# Fitting a minibinder to a PB1 domain-containing protein from Rotaria

A methionine on one of the target's helices offers a flexible, oily side chain for a binder to surround. Hydrophobic neighbors extend the patch, and nearby strands carry charged residues. The starting design is a 92-residue minibinder.

Target sequence: MVLFDLMMLSLLEVKSKFGAEFRRFELDRKNPIKFDDFHKLIEDLHGLQNIAFHITYLDKDGELLSINNDTIIEHMLRVYSGLLRIFVQRKGKEIVCQLDRETD

Starting binder: NRSRRSSASYASRAFRLFILRGRRIYEERERSNGPPSPEVRAAMTALFLALYEELERFRDRLPDPFTPEGQAALEAKARELAARYAAFVRSQ

The two are predicted to dock like this:
């Protein structure tokens, strides 16, 4: 009983949002993922190959903070439990392309 | 020669599913047979942890875990390892 609860606690559940798309995955707190691998994970998860994007997470104070290096990843894996919400946004291009930027 | 096979613990939901399956197997045995002896519990725990490590090693060897094939392979491995746990638990 306690074993399975402890093992579940070693996983951080993450909910990733890109536009209307939601994906869930788990990260291992004991073996922290490196940022480059995390970025590729998100790229593959949302099909963002050849698209510039940035990633933020919602901290405990309700602020959106960038995930852009190994140190931030290690911090979030150490500090957060339960469900971590991350947000993936295309860098400045998606809405512009859809909303009529013919004036290039 | 590339060492980009990182300690990626991100793979998929296979690890959560493996843990939940193990819990269910344990609970079903406990319901049918009562609590295991301390010796049986230790053996069940040691095996489950070893199988979890085997799943981690399998993930680390996958070249592209987020392709449909990679995800299916990881989940299939998790099911295989859970079946090995179930067989052991039944034998106890």
């Amino acid at each position: 009983m306690v074993l399975f609860d402890l093992m579940m606690l070693s996983l951080l559940e993450v909910k990733s949002k890109f536009g209307a798309e939601f994906r869930r995955f788990e990260l291992d707190r004991k073996n922290p993922i490196k940022f480059d691998d995390f970025h590729k994970l998100i790229e593959d998860l949302h099909g963002l190959q050849n698209i510039a994007f940035h990633i933020t997470y919602l901290d405990k104070d309700g602020e959106l903070l960038s995930i852009n290096n190994d140190t931030i990843i290690e911090h979030m894996l150490r500090v957060y439990s339960g469900l971590l919400r991350i947000f993936v946004q295309r860098k400045g291009k998606e809405i512009v392309c859809q909303l009529d930027r013919e004036t290039d | 020669n590339r060492s980009r096979r990182s300690s990626a613990s991100y793979a998929s939901r296979a690890f959560r599913l493996f843990i939940l399956r193990g819990r269910r197997i344990y609970e079903e045995r406990e319901r049918s047979n009562g609590p295991p002896s301390p010796e049986v519990r230790a053996a069940m725990t040691a095996l489950f942890l070893a199988l979890y490590e085997e799943l981690e090693r399998f993930r680390d060897r996958l070249p592209d875990p987020f392709t449909p094939e990679g995800q299916a392979a990881l989940e299939a491995k998790a099911r295989e390892l859970a079946a090995r746990y179930a067989a052991f638990v039944r034998s106890q």

That methionine is target M7, initially met by binder I19, F48, L49 and Y52. Binder R16 and R23 form salt bridges with target E13 and D5, while binder F66 rests against target L41.

All structures and binding outcomes here are predictions from a computed interface, never measurements. Each mutant changes the binder and is compared with the parent, the best design so far.

## 1. F48L + Y52F

Keep or toss, binding-wise?

Result: Either; predicted binding is about the same, so the parent stays. Both helix 2 positions still meet target M7. The binder repositions, and its L48 holds target F4 while adding L3. The patch seems to accept other hydrophobic shapes here, without needing the tyrosine hydroxyl.

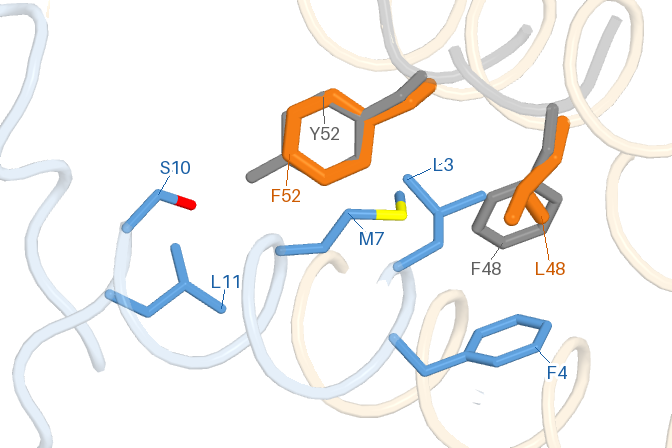
F48L + Y52F near target L3, F4 and M7, with old side chains gray, new ones orange and target residues blue. Throughout, dashed lines are the polar contacts of just the one model drawn; the text follows the consensus of the predictions, so the two can differ.

## 2. Y10K + R13H

If we introduce these changes, should we expect the binder to improve?

Result: No, expect no meaningful change; the parent remains. Binder loop position 10 makes no lasting contact before or after. On helix 1, H13 replaces an unengaged arginine and hydrogen-bonds to target E26 and the backbone of target R24. The binder shifts, and these bonds bring no net gain.

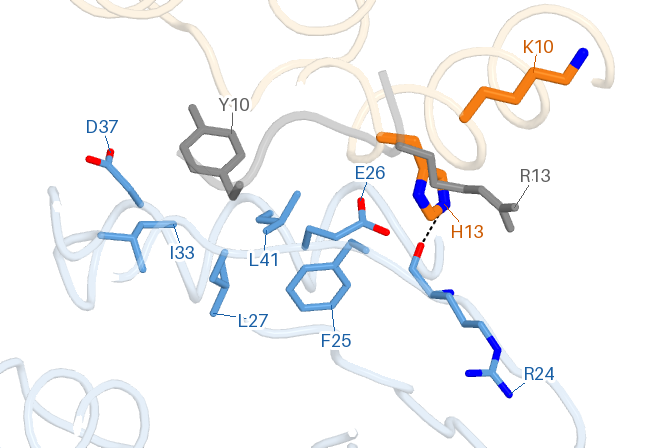
R13H + Y10K near target R24, F25 and E26.

## 3. E27L + F48I

In which direction does this pair push predicted binding?

Result: Nowhere; the parent stands. Binder position 27, on helix 1, stays unengaged, while I48 preserves the contacts with target F4 and M7. As the binder resettles, its E56 gains a salt bridge to target K30 and its R23 loses the one to target D5, perhaps an even trade.

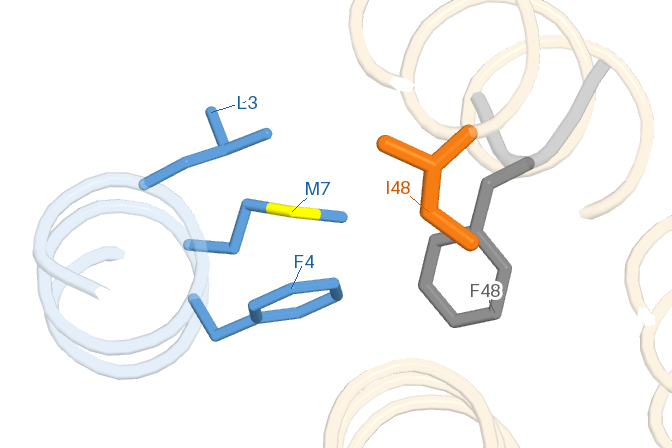
F48I beside target L3, F4 and M7.

## 4. S9Y + T45V

Are these worth keeping?

Result: It hardly matters; predicted binding holds level and the parent stays. Binder loop position 9 goes from no stable contact to grazing target R24. In an adjusted pose, V45 on helix 2 retains target L3 and adds M1. Valine resembles threonine in shape, which may explain the tolerance.

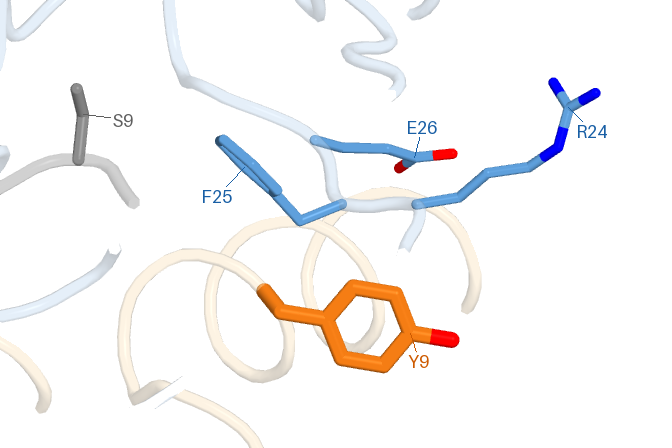
S9Y near target R24, F25 and E26, with the old binder laid onto the new pose.

## 5. S9I + Y26L

Should we expect an improvement from this mutant?

Result: No, expect much the same binding; the parent is retained. The binder moves, and its I9 reaches target I33 and L41. On binder helix 1, leucine takes over the tyrosine's contact with target F4. The added hydrophobic contact looks suitable but yields no overall benefit.

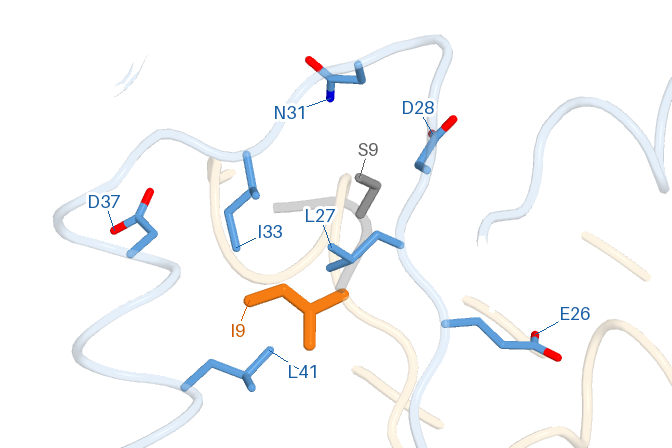
S9I near target N31, I33 and L41.

## 6. Y10I + T45W

Which way does this pair move predicted binding?

Result: Downward, so the parent stays. Previously unengaged, binder position 10 now touches target I33, and W45 spreads beyond target L3 to M1 and F4. The bulky tryptophan may force the accompanying shift in position, but the contacts alone do not explain the decline.

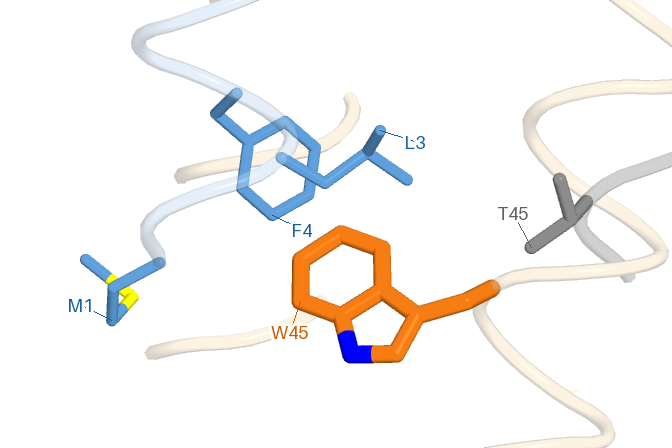
T45W beside target M1, L3 and F4.

## 7. Y10S + I19F

Keep or toss?

Result: Toss; predicted binding worsens sharply. The mutant has no reliably modeled placement on the target. In the parent, binder Y10 is unengaged, whereas I19 on helix 1 sits among target F4, M7 and M8. A rigid ring may not fit there, though Y10S could also contribute.

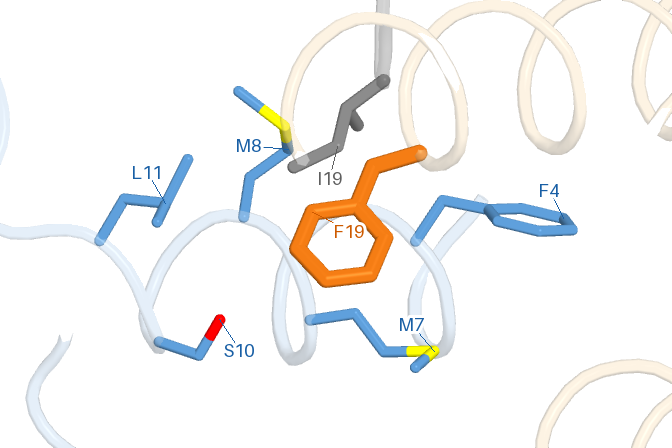
I19F near target F4, M7 and M8.

## 8. Y52W + F66V

With these changes, should we expect a better binder?

Result: Yes, improvement is expected, and this becomes the parent. Binder W52 offers target M7 a broader ring, while loop residue V66 keeps target L41 and adds D44. The binder resettles, bringing its Y10 against target F25 and its A11 into a backbone hydrogen bond with target E26. Either change could enable this fit along the strand.

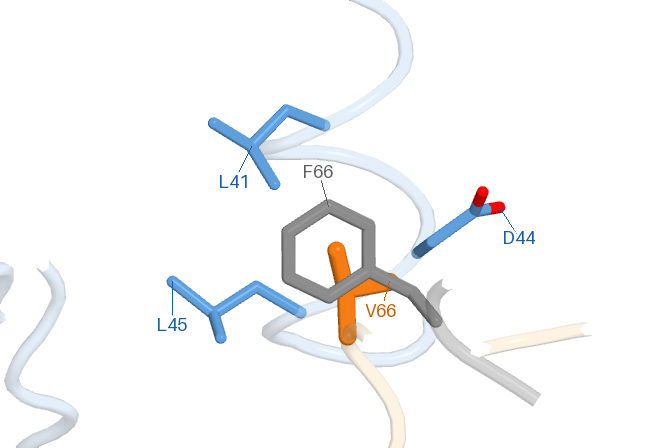
F66V beside target L41, D44 and L45.

## 9. A11L + R23K

Where does this pair take predicted binding?

Result: Upward; both changes carry forward. Binder L11 keeps the loop's backbone bond to target E26 and extends to D28, plausibly covering more of the strand. On binder helix 1, K23 preserves the positive charge, the salt bridge to target D5 and contact with F4. Elsewhere, binder R16 gains target L11, and binder V66 forms a backbone hydrogen bond to target R23.

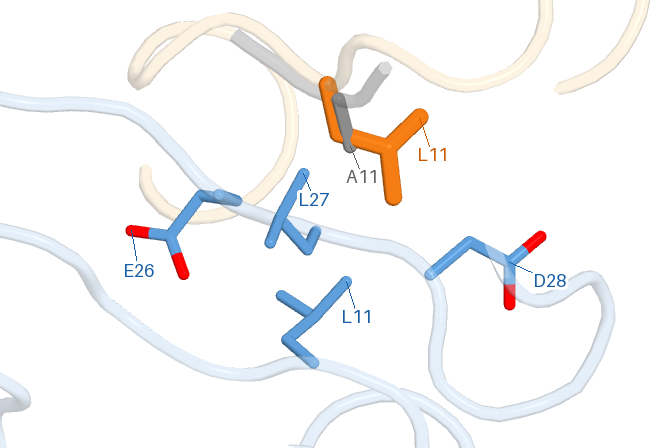
A11L beside target E26, L27 and D28.

## 10. R16I + F48I

Do we keep this mutant or toss it?

Result: Toss; predicted binding falls steeply, with no dependable bound arrangement. The parent's R16 lies along target M8 and L11 and forms a salt bridge with target E26; isoleucine lacks both its reach and its charge. F48I, facing target F4 and M7, was tolerated in mutant 3, making R16I the likelier cause.

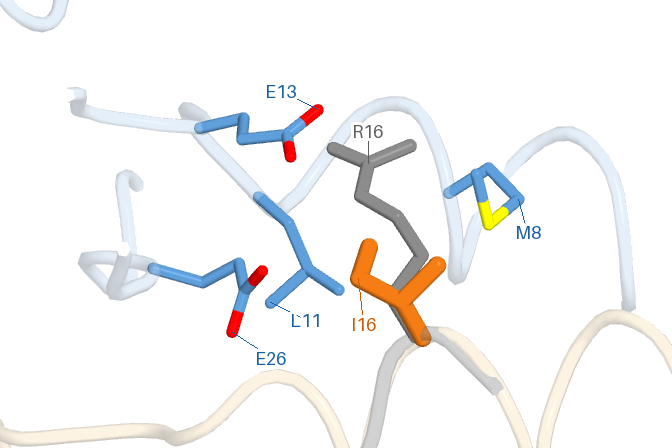
R16I near target M8, L11, E13 and E26.

## 11. I19V + L49Y

If we make these changes, should binding improve?

Result: No, expect a large decline; the parent stays. The shorter binder V19 keeps target F4, M7 and M8 but loses L11. On helix 2, Y49 keeps target M7 and adds L3. Binder R16 also loses target L11, and binder V66 its bond to target R23. Underfilling at 19 or crowding at 49 could be responsible.

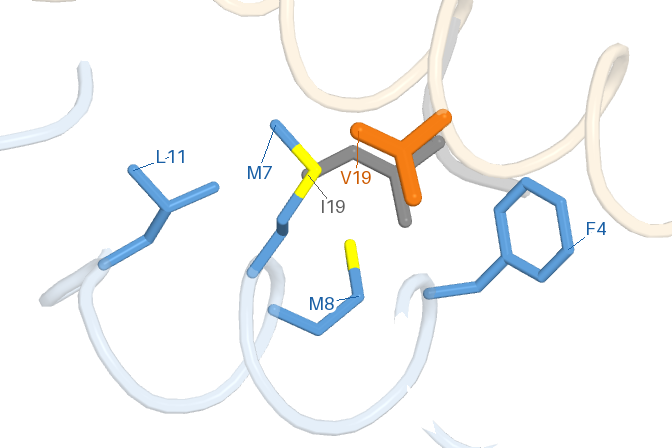
I19V beside target F4, M7, M8 and L11.

## 12. R41F + V66I

In which direction does predicted binding go?

Result: Far downward, leaving the parent in place. Binder position 41, on helix 2, touches target M1 either way. Binder I66, however, loses valine's contacts with target D44 and L45 and its backbone bond to target R23. The loop may be sensitive to side-chain shape, although R41F cannot be excluded.

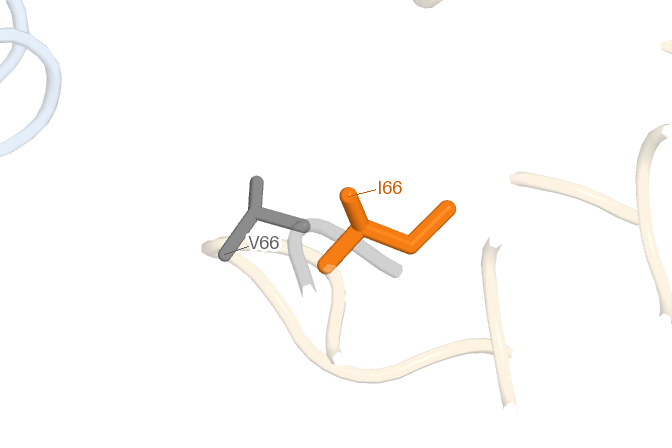
V66I with the old binder laid onto the new pose, and no target residue close enough to draw.

## 13. S6L + L20E

Keep or toss, for binding?

Result: Keep; predicted binding improves, giving a new parent. Binder loop position 6 trades a glancing contact with target D37 for a hydrophobic one with L41. On helix 1, E20 only brushes target M8, which leucine lay against. Binder Q71 gains a hydrogen bond to the backbone of target R24. The leucine pairing is a plausible benefit, but is not tested alone.

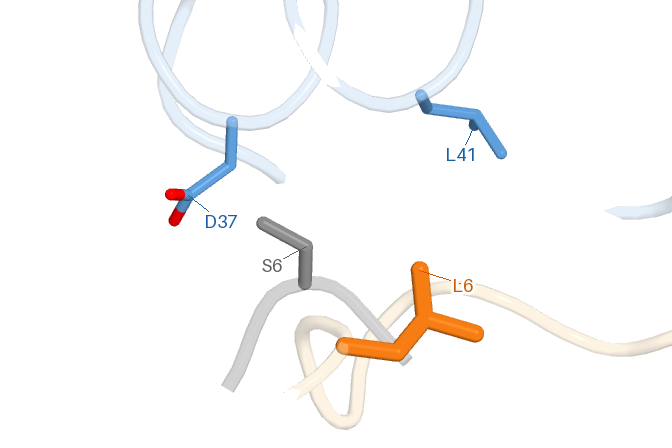
S6L near target D37 and L41.

## 14. R13I + I19L

Would we expect these changes to help?

Result: No, expect a decline; the parent remains. Binder I13 still touches target R24 and removes a nearby like charge, which should be favorable. But binder L19 loses target F4, binder R16 loses M8, and binder Q71 loses its bond to R24. Leucine's different branching may fit the patch less well.

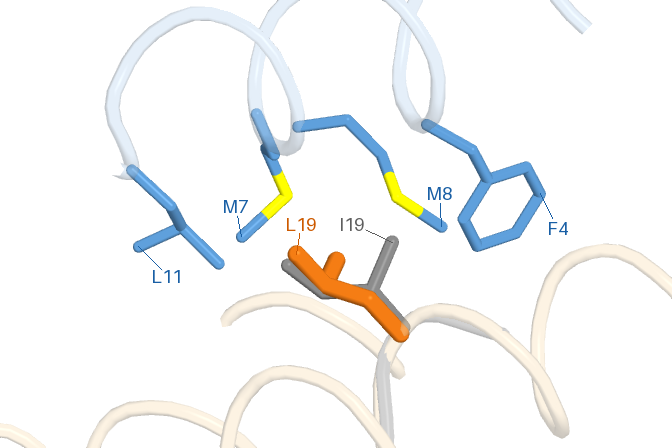
I19L near target F4, M7, M8 and L11.

## 15. S9A + W52F

Which way does this mutant push predicted binding?

Result: Sharply downward, with no trustworthy placement; the parent stays. Binder S9, replaceable in the starting design, now pairs backbones with target D28, touches I33 and hydrogen-bonds to the backbone of N31. Alanine lacks the hydroxyl for that last bond, while phenylalanine at 52 offers target M7 a smaller ring. Both losses may matter.

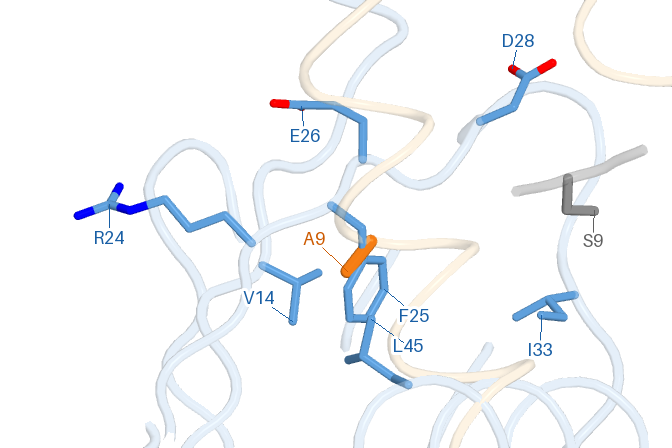
S9A near target E26, D28 and I33, with the mutant laid onto the earlier design's pose.

## 16. T45V + W52F

Is this pair one to keep?

Result: No; predicted binding worsens, and the parent stays. Binder position 45 still meets target M1 and L3, and position 52 still meets M7, but binder Q71 loses its bond to the backbone of target R24. W52F appears in both this decline and the previous one, suggesting, without proving, that tryptophan suits this parent better.

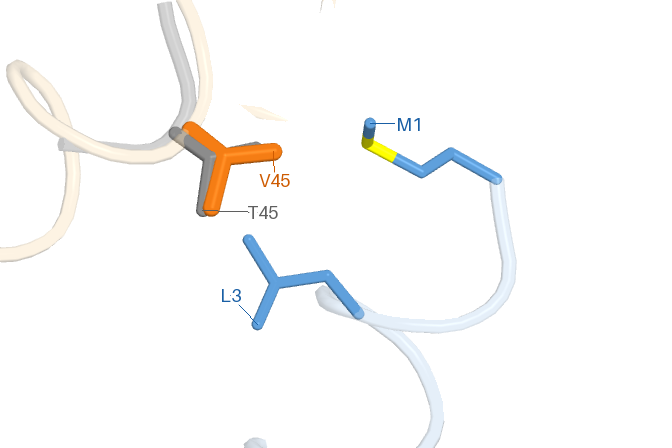
T45V beside target M1 and L3.

## What does this target want from a binder?

The best design is mutant 13, carrying S6L + A11L + L20E + R23K + Y52W + F66V. It has a confidently modeled interface and far better predicted binding than the start.

Final binder: NRSRRLSASYLSRAFRLFIERGKRIYEERERSNGPPSPEVRAAMTALFLALWEELERFRDRLPDPVTPEGQAALEAKARELAARYAAFVRSQ

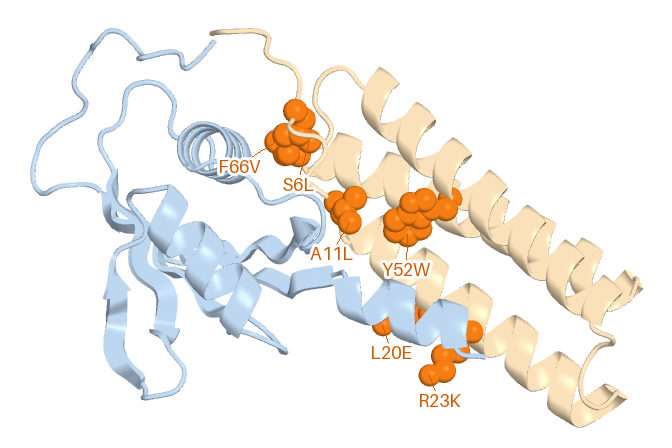
The final complex, with the target pale blue, the binder pale orange and side chains that differ from the start as orange spheres.

The predictions favor hydrophobic cover around target F4 and M7, supplied by binder I19, F48, L49 and W52. Isoleucine appears best at 19, while 48 tolerates other hydrophobic residues in the starting design. Beside this patch, they favor long, positive side chains: binder R16 for target E26 and binder K23 for target D5.

Along the target's strand, the favored binder loop uses S9 and L11 to pair backbones with target D28 and E26, with the serine hydroxyl reaching N31. Binder L6, Y10 and the compact V66 cover target L41.

The predictions discourage replacing binder I19, removing R16's charge or S9's hydroxyl, shrinking W52, adding bulky rings at 45 or 49, and combining R41F with V66I. Because every change comes with a partner, these remain inferences about individual positions.